# Shaping a nanobody against holo-[acyl-carrier-protein] synthase

A lone histidine stands out in this site on bacterial holo-[acyl-carrier-protein] synthase, on a mostly helical surface bordered by arginines. Our binder is a 123-residue nanobody. All structures and effects on binding here are computed rather than measured, and may be mistaken.

Target sequence: MIYGIGIDLVRISRIDAAIDRHGDRFAQRILSDHELTQYAANRRRAQFVAKHFAAKEALLKALGTGLRMGIQWRHMEVRNNTLGKPYLVCGGRVQELFDEHSITASFLSLSDEDEYAAAFVTLVCGRS

Starting nanobody: QVQLQESGGGLVQAGSSLRLACAATGSTVPIAAFGWYRQAPGKQRGMVAIIDDPRYTIYADSVKGRFTISRDNAKNTVYLQMNSLKPEDTATYYCHALSEVRSGSSVVIFFYWGQGTQVTVSS

Structure prediction before any mutation:
Amino acid sequence: MIYGIGIDLVRISRIDAAIDRHGDRFAQRILSDHELTQYAANRRRAQFVAKHFAAKEALLKALGTGLRMGIQWRHMEVRNNTLGKPYLVCGGRVQELFDEHSITASFLSLSDEDEYAAAFVTLVCGRS
Amino acid sequence: QVQLQESGGGLVQAGSSLRLACAATGSTVPIAAFGWYRQAPGKQRGMVAIIDDPRYTIYADSVKGRFTISRDNAKNTVYLQMNSLKPEDTATYYCHALSEVRSGSSVVIFFYWGQGTQVTVSS
């Protein structure tokens, strides 16, 4: 059963401007420790941040909470499996909300073009 | 299995210097990026410095100008030179590493953490 869905679009030039204005501090606010180390190694940092920001925004939309109820950016992490497929790793307050609503799985799709990063998240719940 | 071993921590007076080292062993691929993170008691772990290959660096504002991250790729080792130490720098310092393995058209990413080394700065 689908608990919720979320989609987010991020203009990459907006992320470029944020990085130009604030330096790496912008990425430090949004990215987990693992993501931040990956960001430092990435040749297209604005594109990387845009995709990860879009993924986290899409997750928050699928939950229907926004960045509220004690949710922090560090509770959400984008990783890639052995085939390069992106997926979400959730912890802290996000995981507590997953448990409270019987959310058993999350699915993530990312796409980007020259100007935009797009993310789509589906949350699946079980019947108890 | 990649393992990270930190060394160089200790107890020092404010204004002193320390050099941390972290050696990566068991890696079959180059380490793409190293980082130093720290956690004081009751606080959230935070980034101190990150270095990629080829030497792009990121520093936390609180350590800029005082700390320098460097790496020796031949030894698979990252260093943190900590100058002008303050009591606020007291924390457990953790080494972090990212390795990348190309699999077909995809890149597989692995993350590693050290066990930490204590740095204590007395006033």
């Amino acid at each position: 059963m689908i608990y919720g869905i979320g989609i987010d679009l991020v203009r990459i030039s907006r992320i470029d401007a944020a990085i130009d204005r604030h330096g790496d501090r912008f990425a430090q606010r949004i990215l987990s420790d693992h993501e931040l180390t990956q960001y430092a190694a990435n040749r297209r940092r604005a594109q990387f941040v845009a995709k990860h920001f879009a993924a986290k925004e899409a997750l928050l939309k699928a939950l229907g909470t926004g960045l509220r109820m004690g949710i922090q950016w560090r509770h959400m992490e984008v990783r890639n499996n052995t085939l390069g497929k992106p997926y979400l790793v959730c912890g802290g307050r996000v995981q507590e909300l997953f448990d409270e609503h019987s959310i058993t799985a999350s699915f993530l799709s990312l796409s980007d073009e020259d100007e935009y990063a797009a993310a789509f998240v589906t949350l699946v719940c079980g019947r108890s | 299995q990649v393992q990270l071993q930190e060394s160089g921590g200790g107890l020092v007076q404010a204004g002193s210097s320390l050099r941390l080292a972290c050696a990566a062993t068991g890696s079959t691929v180059p380490i793409a990026a190293f980082g130093w993170y720290r956690q004081a008691p009751g606080k959230q772990r935070g980034m101190v410095a990150i270095i990629d290959d080829p030497r792009y660096t990121i520093y936390a504002d609180s350590v800029k100008g005082r700390f320098t991250i460097s790496r020796d790729n031949a030894k698979n080792t990252v260093y943190l030179q900590m100058n002008s130490l303050k009591p606020e720098d007291t924390a457990t310092y953790y080494c972090h590493a990212l390795s990348e393995v190309r699999s077909g058209s995809s890149v597989v990413i692995f993350f590693y953490w050290g066990q930490g080394t204590q740095v204590t700065v007395s006033s």

Numbering runs sequentially along each chain and follows no antibody scheme. The histidine is target H34, which meets nanobody H96, F111 and W113. The nanobody's CDR2 loop lies near target A40, while CDR3 reaches toward target T82. Every mutation is in the nanobody, and each candidate is built from and compared with the template, the best design so far.

## 1. S103F and F111W

Q: What happens when CDR3 takes on S103F and F111W?

A: The pair is strongly disfavored by the calculation. S103 has no lasting target contact, while F111 rests against target H34. The candidate cannot be placed reliably, so we cannot tell which larger side chain is responsible. The template stays.

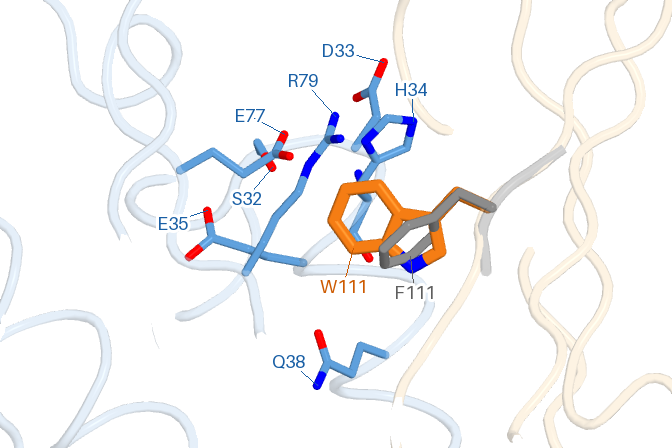
F111W overlaid on the earlier pose near target H34 and Q38, with the old side chain gray, the new one orange and target residues blue. These views use one predicted model apiece and draw its polar contacts as dashes; some don't hold up in repeat predictions, and the text doesn't count them.

## 2. I50G and S103M

Q: How does I50G in CDR2 fare with S103M in CDR3?

A: It scores far below the template and is dropped. I50 covers target L36, T37 and A40. Glycine removes that hydrophobic side chain, a plausible cost, but the pose is uncertain and S103M may contribute.

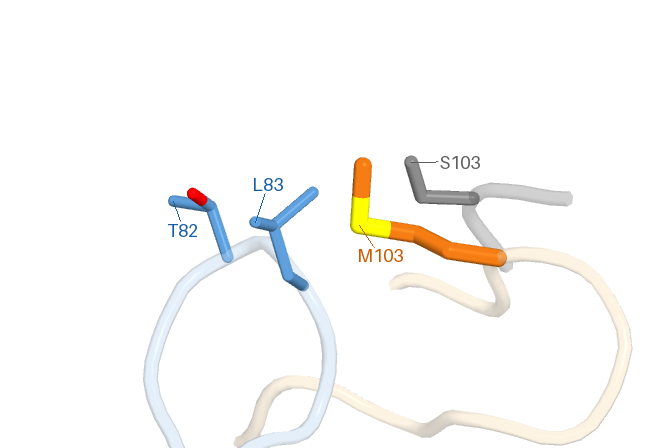
S103M overlaid on the earlier pose, with target T82 and L83.

## 3. A33P and F111M

Q: What about A33P in CDR1 with F111M in CDR3?

A: The modelled interaction gets much weaker. A33 only grazes target T37 and A41. Proline restricts the backbone and methionine removes the ring beside target H34, but no dependable pose emerges to test either explanation. Neither is kept.

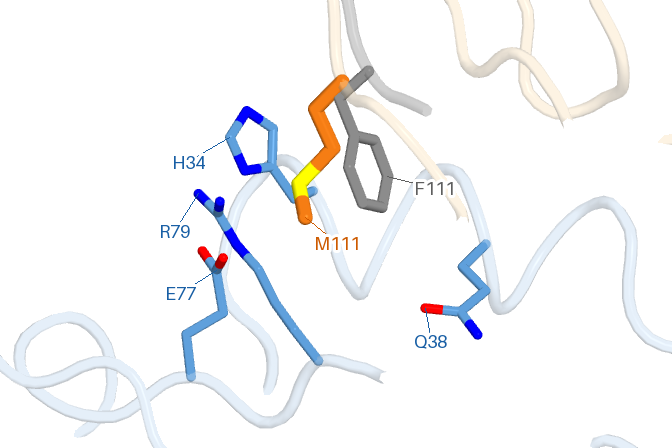
F111M overlaid on the earlier pose, near target H34 and Q38.

## 4. Y56V and H96L

Q: What follows from Y56V in CDR2 and H96L in CDR3?

A: They are predicted to destabilize the complex greatly, and the template stands. Y56 hydrogen-bonds to target D24 and leans on R45, while H96 touches target H34 and hydrogen-bonds to T37. Valine and leucine side chains cannot make such bonds, which may matter, though the new pose is unresolved.

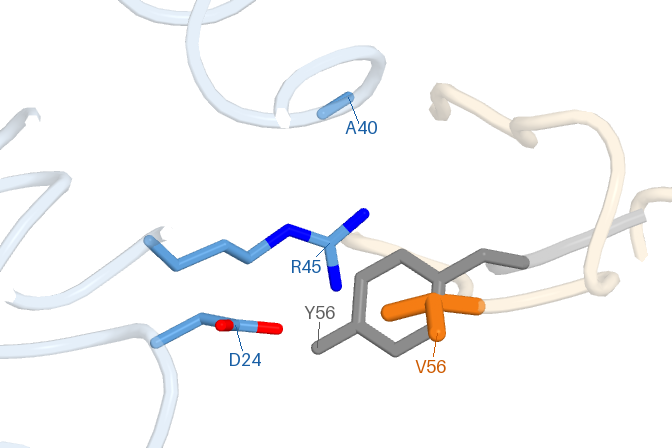
Y56V with target D24, A40 and R45.

## 5. F111Y

Q: What does F111Y in CDR3 do alone?

A: It scores about level with the template and is not adopted. The ring still meets target H34, and its hydroxyl allows a hydrogen bond to target Q38. That bond may simply replace one to water.

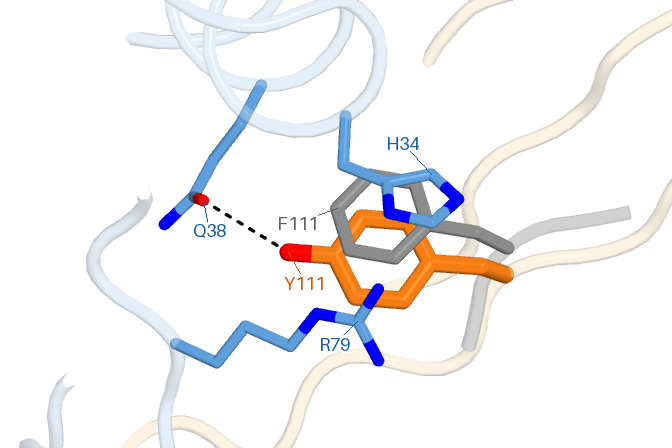
F111Y with target H34, Q38 and R79.

## 6. A33L and S106T

Q: How do A33L in CDR1 and S106T in CDR3 compare?

A: They are computed to be very unfavorable and are discarded. A33 lies just within reach of target T37 and A41, and S106 hydrogen-bonds to the backbone of target L83. Added bulk could crowd either spot, but without a trustworthy pose that is a guess.

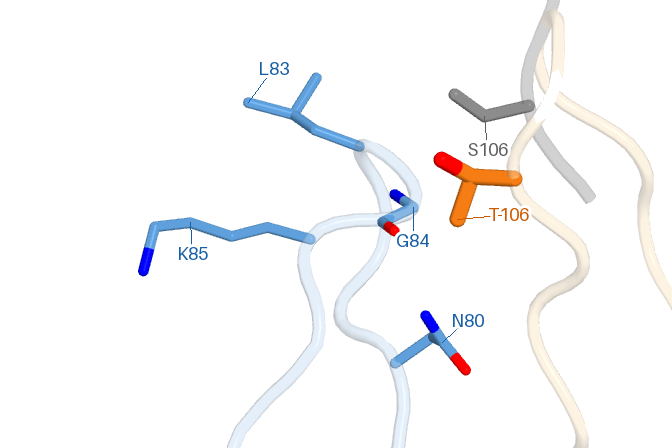
S106T overlaid on the earlier pose, near target N80, L83, G84 and K85.

## 7. V108Q and F111H

Q: What comes of V108Q with F111H, both in CDR3?

A: This candidate scores far below the template, which we retain. V108 sits against target T82, and F111 against target H34. Both contacts pass to more polar residues, but the model finds no convincing placement, leaving the cause open.

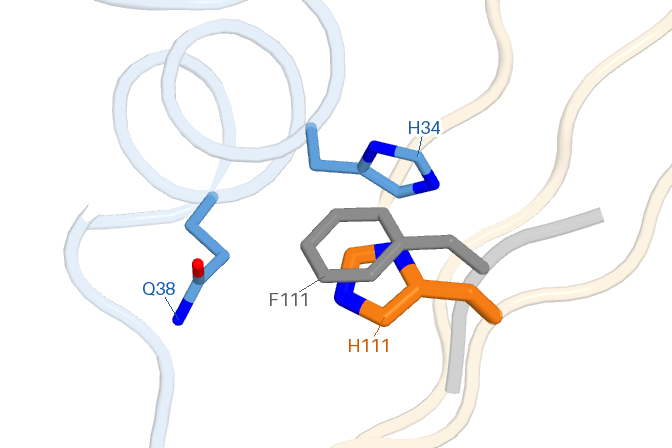
F111H with target H34 and Q38.

## 8. D52N and F111D

Q: How does the calculation treat D52N in CDR2 with F111D in CDR3?

A: The modelled interaction is essentially unchanged, so the template stays. D52 touches target A40 and A41 and forms a salt bridge with target R45, whereas N52 hydrogen-bonds to the A40 backbone. D111 touches and hydrogen-bonds to target H34, while nanobody W113 loses its own bond to that histidine.

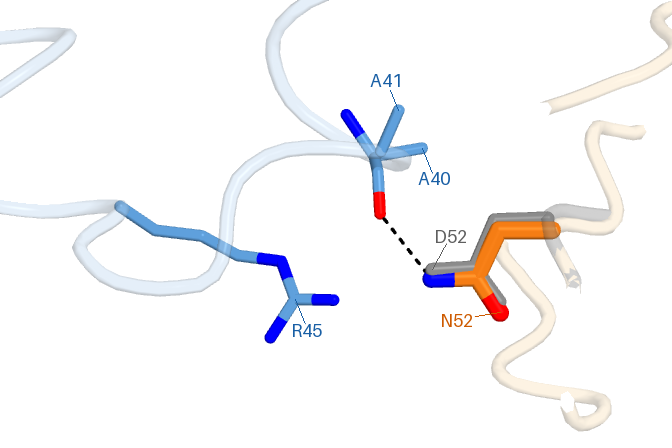
D52N with target A40, A41 and R45.

## 9. D52N

Q: And D52N by itself?

A: It is strongly favored by the calculation and becomes the template. Again, the salt bridge to target R45 gives way to a hydrogen bond with the backbone of target A40. Asparagine can donate to a backbone carbonyl, which charged aspartate cannot, and it probably costs less to bury. The comparison also implies that F111D cancels this gain in candidate 8.

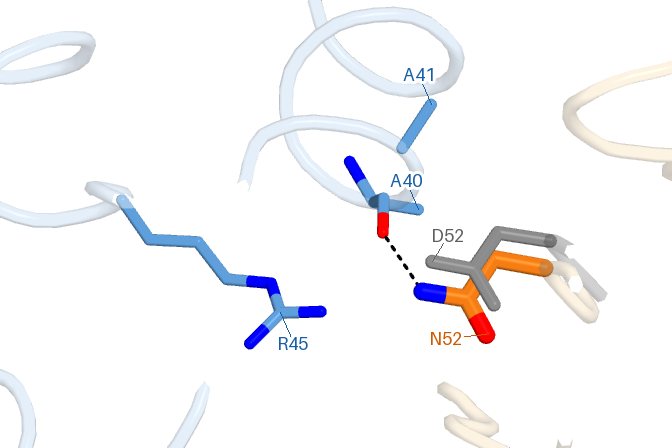
D52N with target A40, A41 and R45.

## 10. I58Y and S106Q

Q: With N52 in place, what do I58Y in CDR2 and S106Q in CDR3 bring?

A: The modelled interaction becomes far weaker, and both are dropped. I58 nestles among target D24, Y39 and A40, while S106 now only brushes target L83. Tyrosine may be too large for that niche, but the pose is doubtful and neither change is isolated.

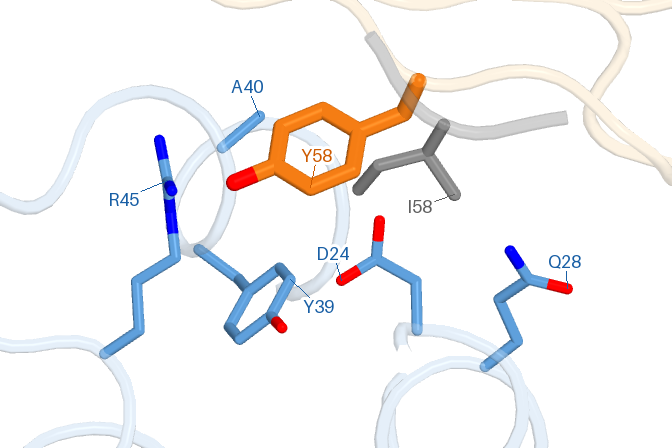
I58Y among target D24, Q28, Y39, A40 and R45.

## 11. I109V and F111M

Q: Where do I109V and F111M, both in CDR3, leave us?

A: They are predicted to destabilize the complex substantially, and the template holds. V109 keeps the contact with target Q38, and M111 adds target T37 to the H34 and Q38 contacts of F111. However, nanobody W113 loses both its hydrogen bond and its close fit with target H34. Perhaps the F111 ring helps seat that tryptophan, though I109V could also be responsible.

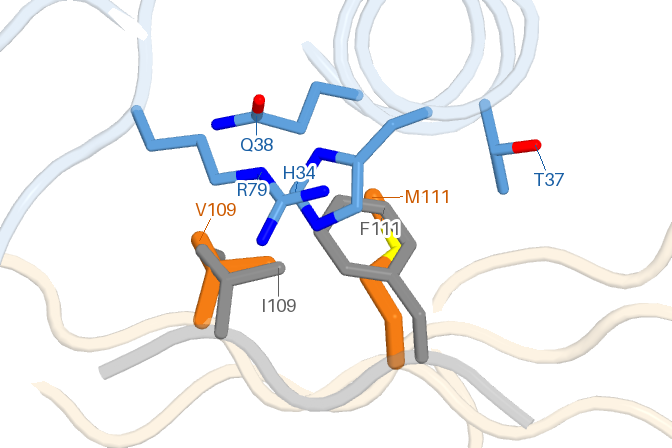
F111M and I109V with target H34, T37, Q38 and R79.

## 12. L98I and F111K

Q: What is the effect of L98I with F111K in CDR3?

A: The calculation heavily disfavors them, so neither carries forward. L98 lies on target T37 and Q38, and F111 on target H34 and Q38. Shifting a branch point and introducing a charge could each disturb this patch, but no reliable pose shows how.

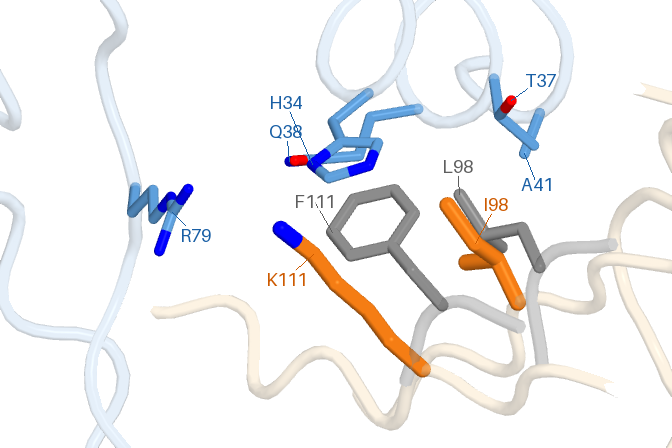
L98I and F111K near target H34, T37, Q38 and A41.

## 13. Y59H and S103Q

Q: How do Y59H in CDR2 and S103Q in CDR3 fare?

A: They score about the same as the template, which remains. Position 59 loses a faint contact with target Q28, and position 103 gains one with target T82. Both appear too peripheral for these substitutions to matter much.

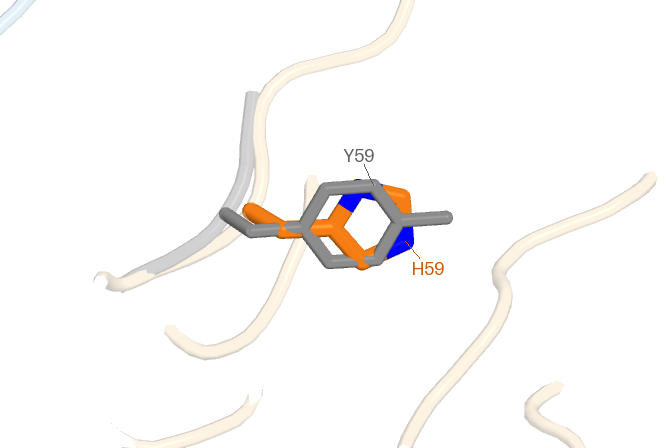
Y59H, with no target residue near enough to draw.

## 14. N52D and I109V

Q: What if N52D in CDR2 joins I109V in CDR3?

A: The pair is computed to be highly unfavorable and is set aside. N52 bonds to the backbone of target A40, I109 touches target Q38, and the candidate has no dependable pose. Undoing the gain of candidate 9 probably contributes, although I109V also appears in low-scoring candidate 11.

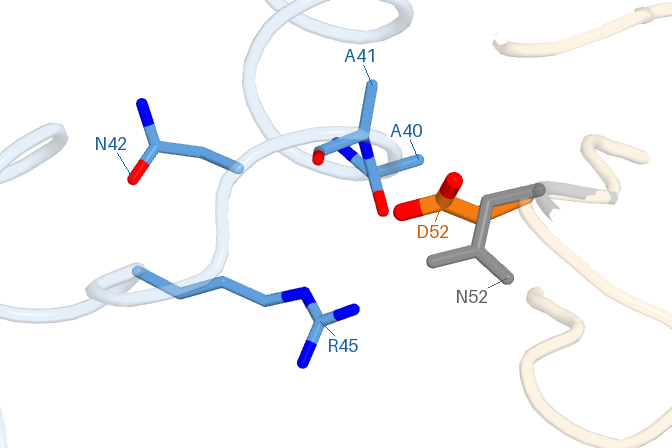
N52D overlaid on the earlier pose, with target A40, A41, N42 and R45.

## 15. L98Y and V108Q

Q: What do L98Y and V108Q do together in CDR3?

A: The modelled interaction gets stronger, and both enter the template. Y98 keeps the leucine's contacts with target T37 and Q38 and extends to A41, while Q108 meets target T82 more lightly than valine does. The broader ring plausibly covers more helix surface, but the pairing prevents us from assigning credit.

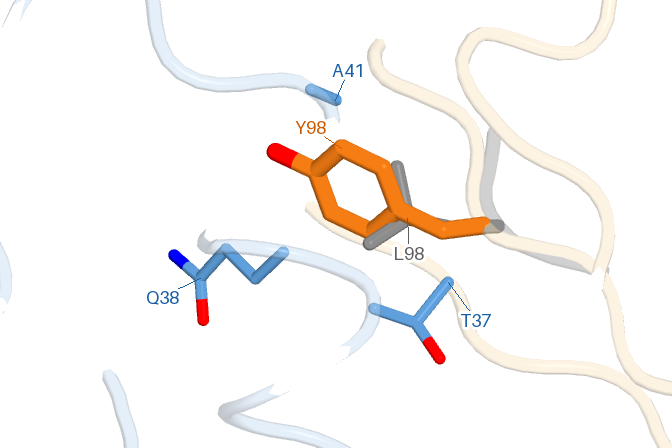
L98Y with target T37, Q38 and A41.

## 16. P54R and I109R

Q: What results from P54R in CDR2 and I109R in CDR3?

A: They are predicted to stabilize the complex, giving a new template. P54 has no persistent target contact, whereas R54 hydrogen-bonds to the backbone of target A41 and lies along target R43, despite their like charges. R109 skims target Q38 and N80, as isoleucine does, and also N81.

Nanobody S106 and V107 also gain hydrogen bonds to the backbone of target T82. These backbone bonds may explain the gain, though neither arginine is tested alone.

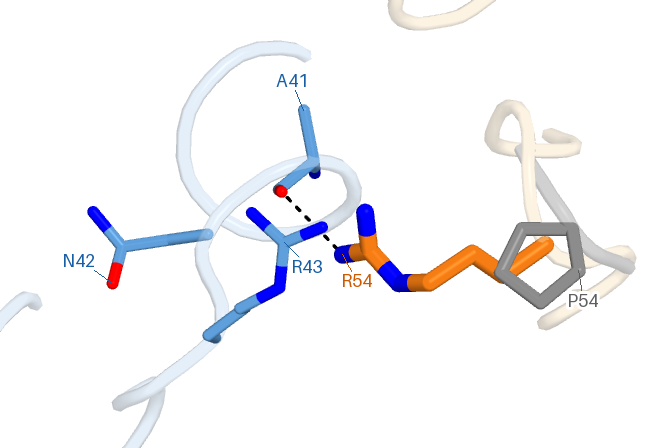
P54R with target A41, N42 and R43.

## 17. Y56S

Q: What does Y56S do in CDR2?

A: The predicted interaction hardly changes, and we keep Y56. Tyrosine touches target D24 and R45 and hydrogen-bonds to D24, while serine bonds to R45 instead. Nanobody I50 gains contact with target T37, and S106 trades its bond to target T82 for simple contact. These exchanges seem to balance, suggesting that the ring is dispensable.

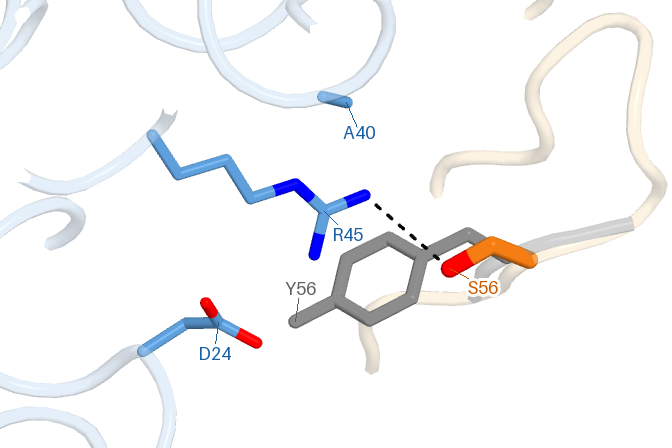
Y56S with target D24, A40 and R45.

## 18. I50E and Y56E

Q: How are I50E and Y56E received in CDR2?

A: They score far below the template and are not kept. I50 rests on target L36 and A40, and Y56 bonds to target D24. Glutamates could bury a charge at the former spot and repel D24 at the latter, but the uncertain pose confirms neither idea.

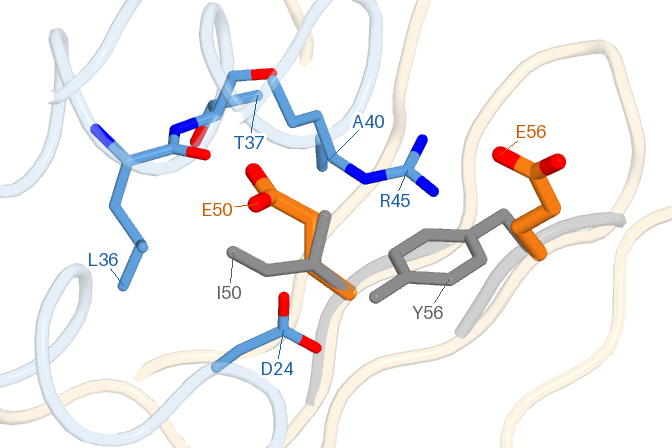
I50E and Y56E overlaid on the earlier pose, near target D24, L36, T37, A40 and R45.

## What this target wants

The best design is candidate 16, carrying D52N, P54R, L98Y, V108Q and I109R. It scores far above the start, and its interface is predicted with confidence.

Final nanobody: QVQLQESGGGLVQAGSSLRLACAATGSTVPIAAFGWYRQAPGKQRGMVAIINDRRYTIYADSVKGRFTISRDNAKNTVYLQMNSLKPEDTATYYCHAYSEVRSGSSVQRFFYWGQGTQVTVSS

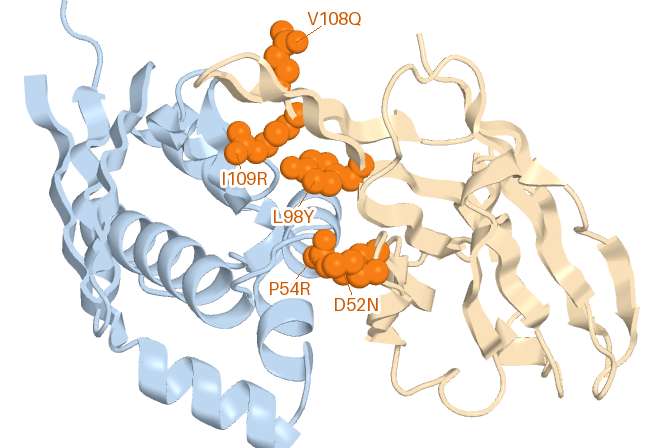
The whole final complex, with the target pale blue, the nanobody pale orange and side chains that differ from the start as orange spheres.

The predictions most clearly favor a neutral hydrogen-bond donor at nanobody position 52, where asparagine meets the backbone of target A40. They also favor, as pairs, Y98 over the helix with Q108 beside target T82, and R54 reaching the backbone of target A41 with R109 at the edge.

The preferred models keep hydrophobic I50 and I58 around target A40, H96 bonded to target T37, and F111 and W113 around target H34. Tyrosine serves equally at 111, as does serine at 56. Nanobody S106 and V107 bond to the backbone of target T82. The framework, never mutated, supplies Y37 and R45 to target D33, Q44 to R74, M47 to Q28 and L36, and D61 to R25.

The predictions argue against aspartate at 52 or 111. With less certainty, because these changes only come in pairs, they discourage other replacements for F111 apart from tyrosine, glycine or glutamate at 50, and bulkier residues at 58 and 106.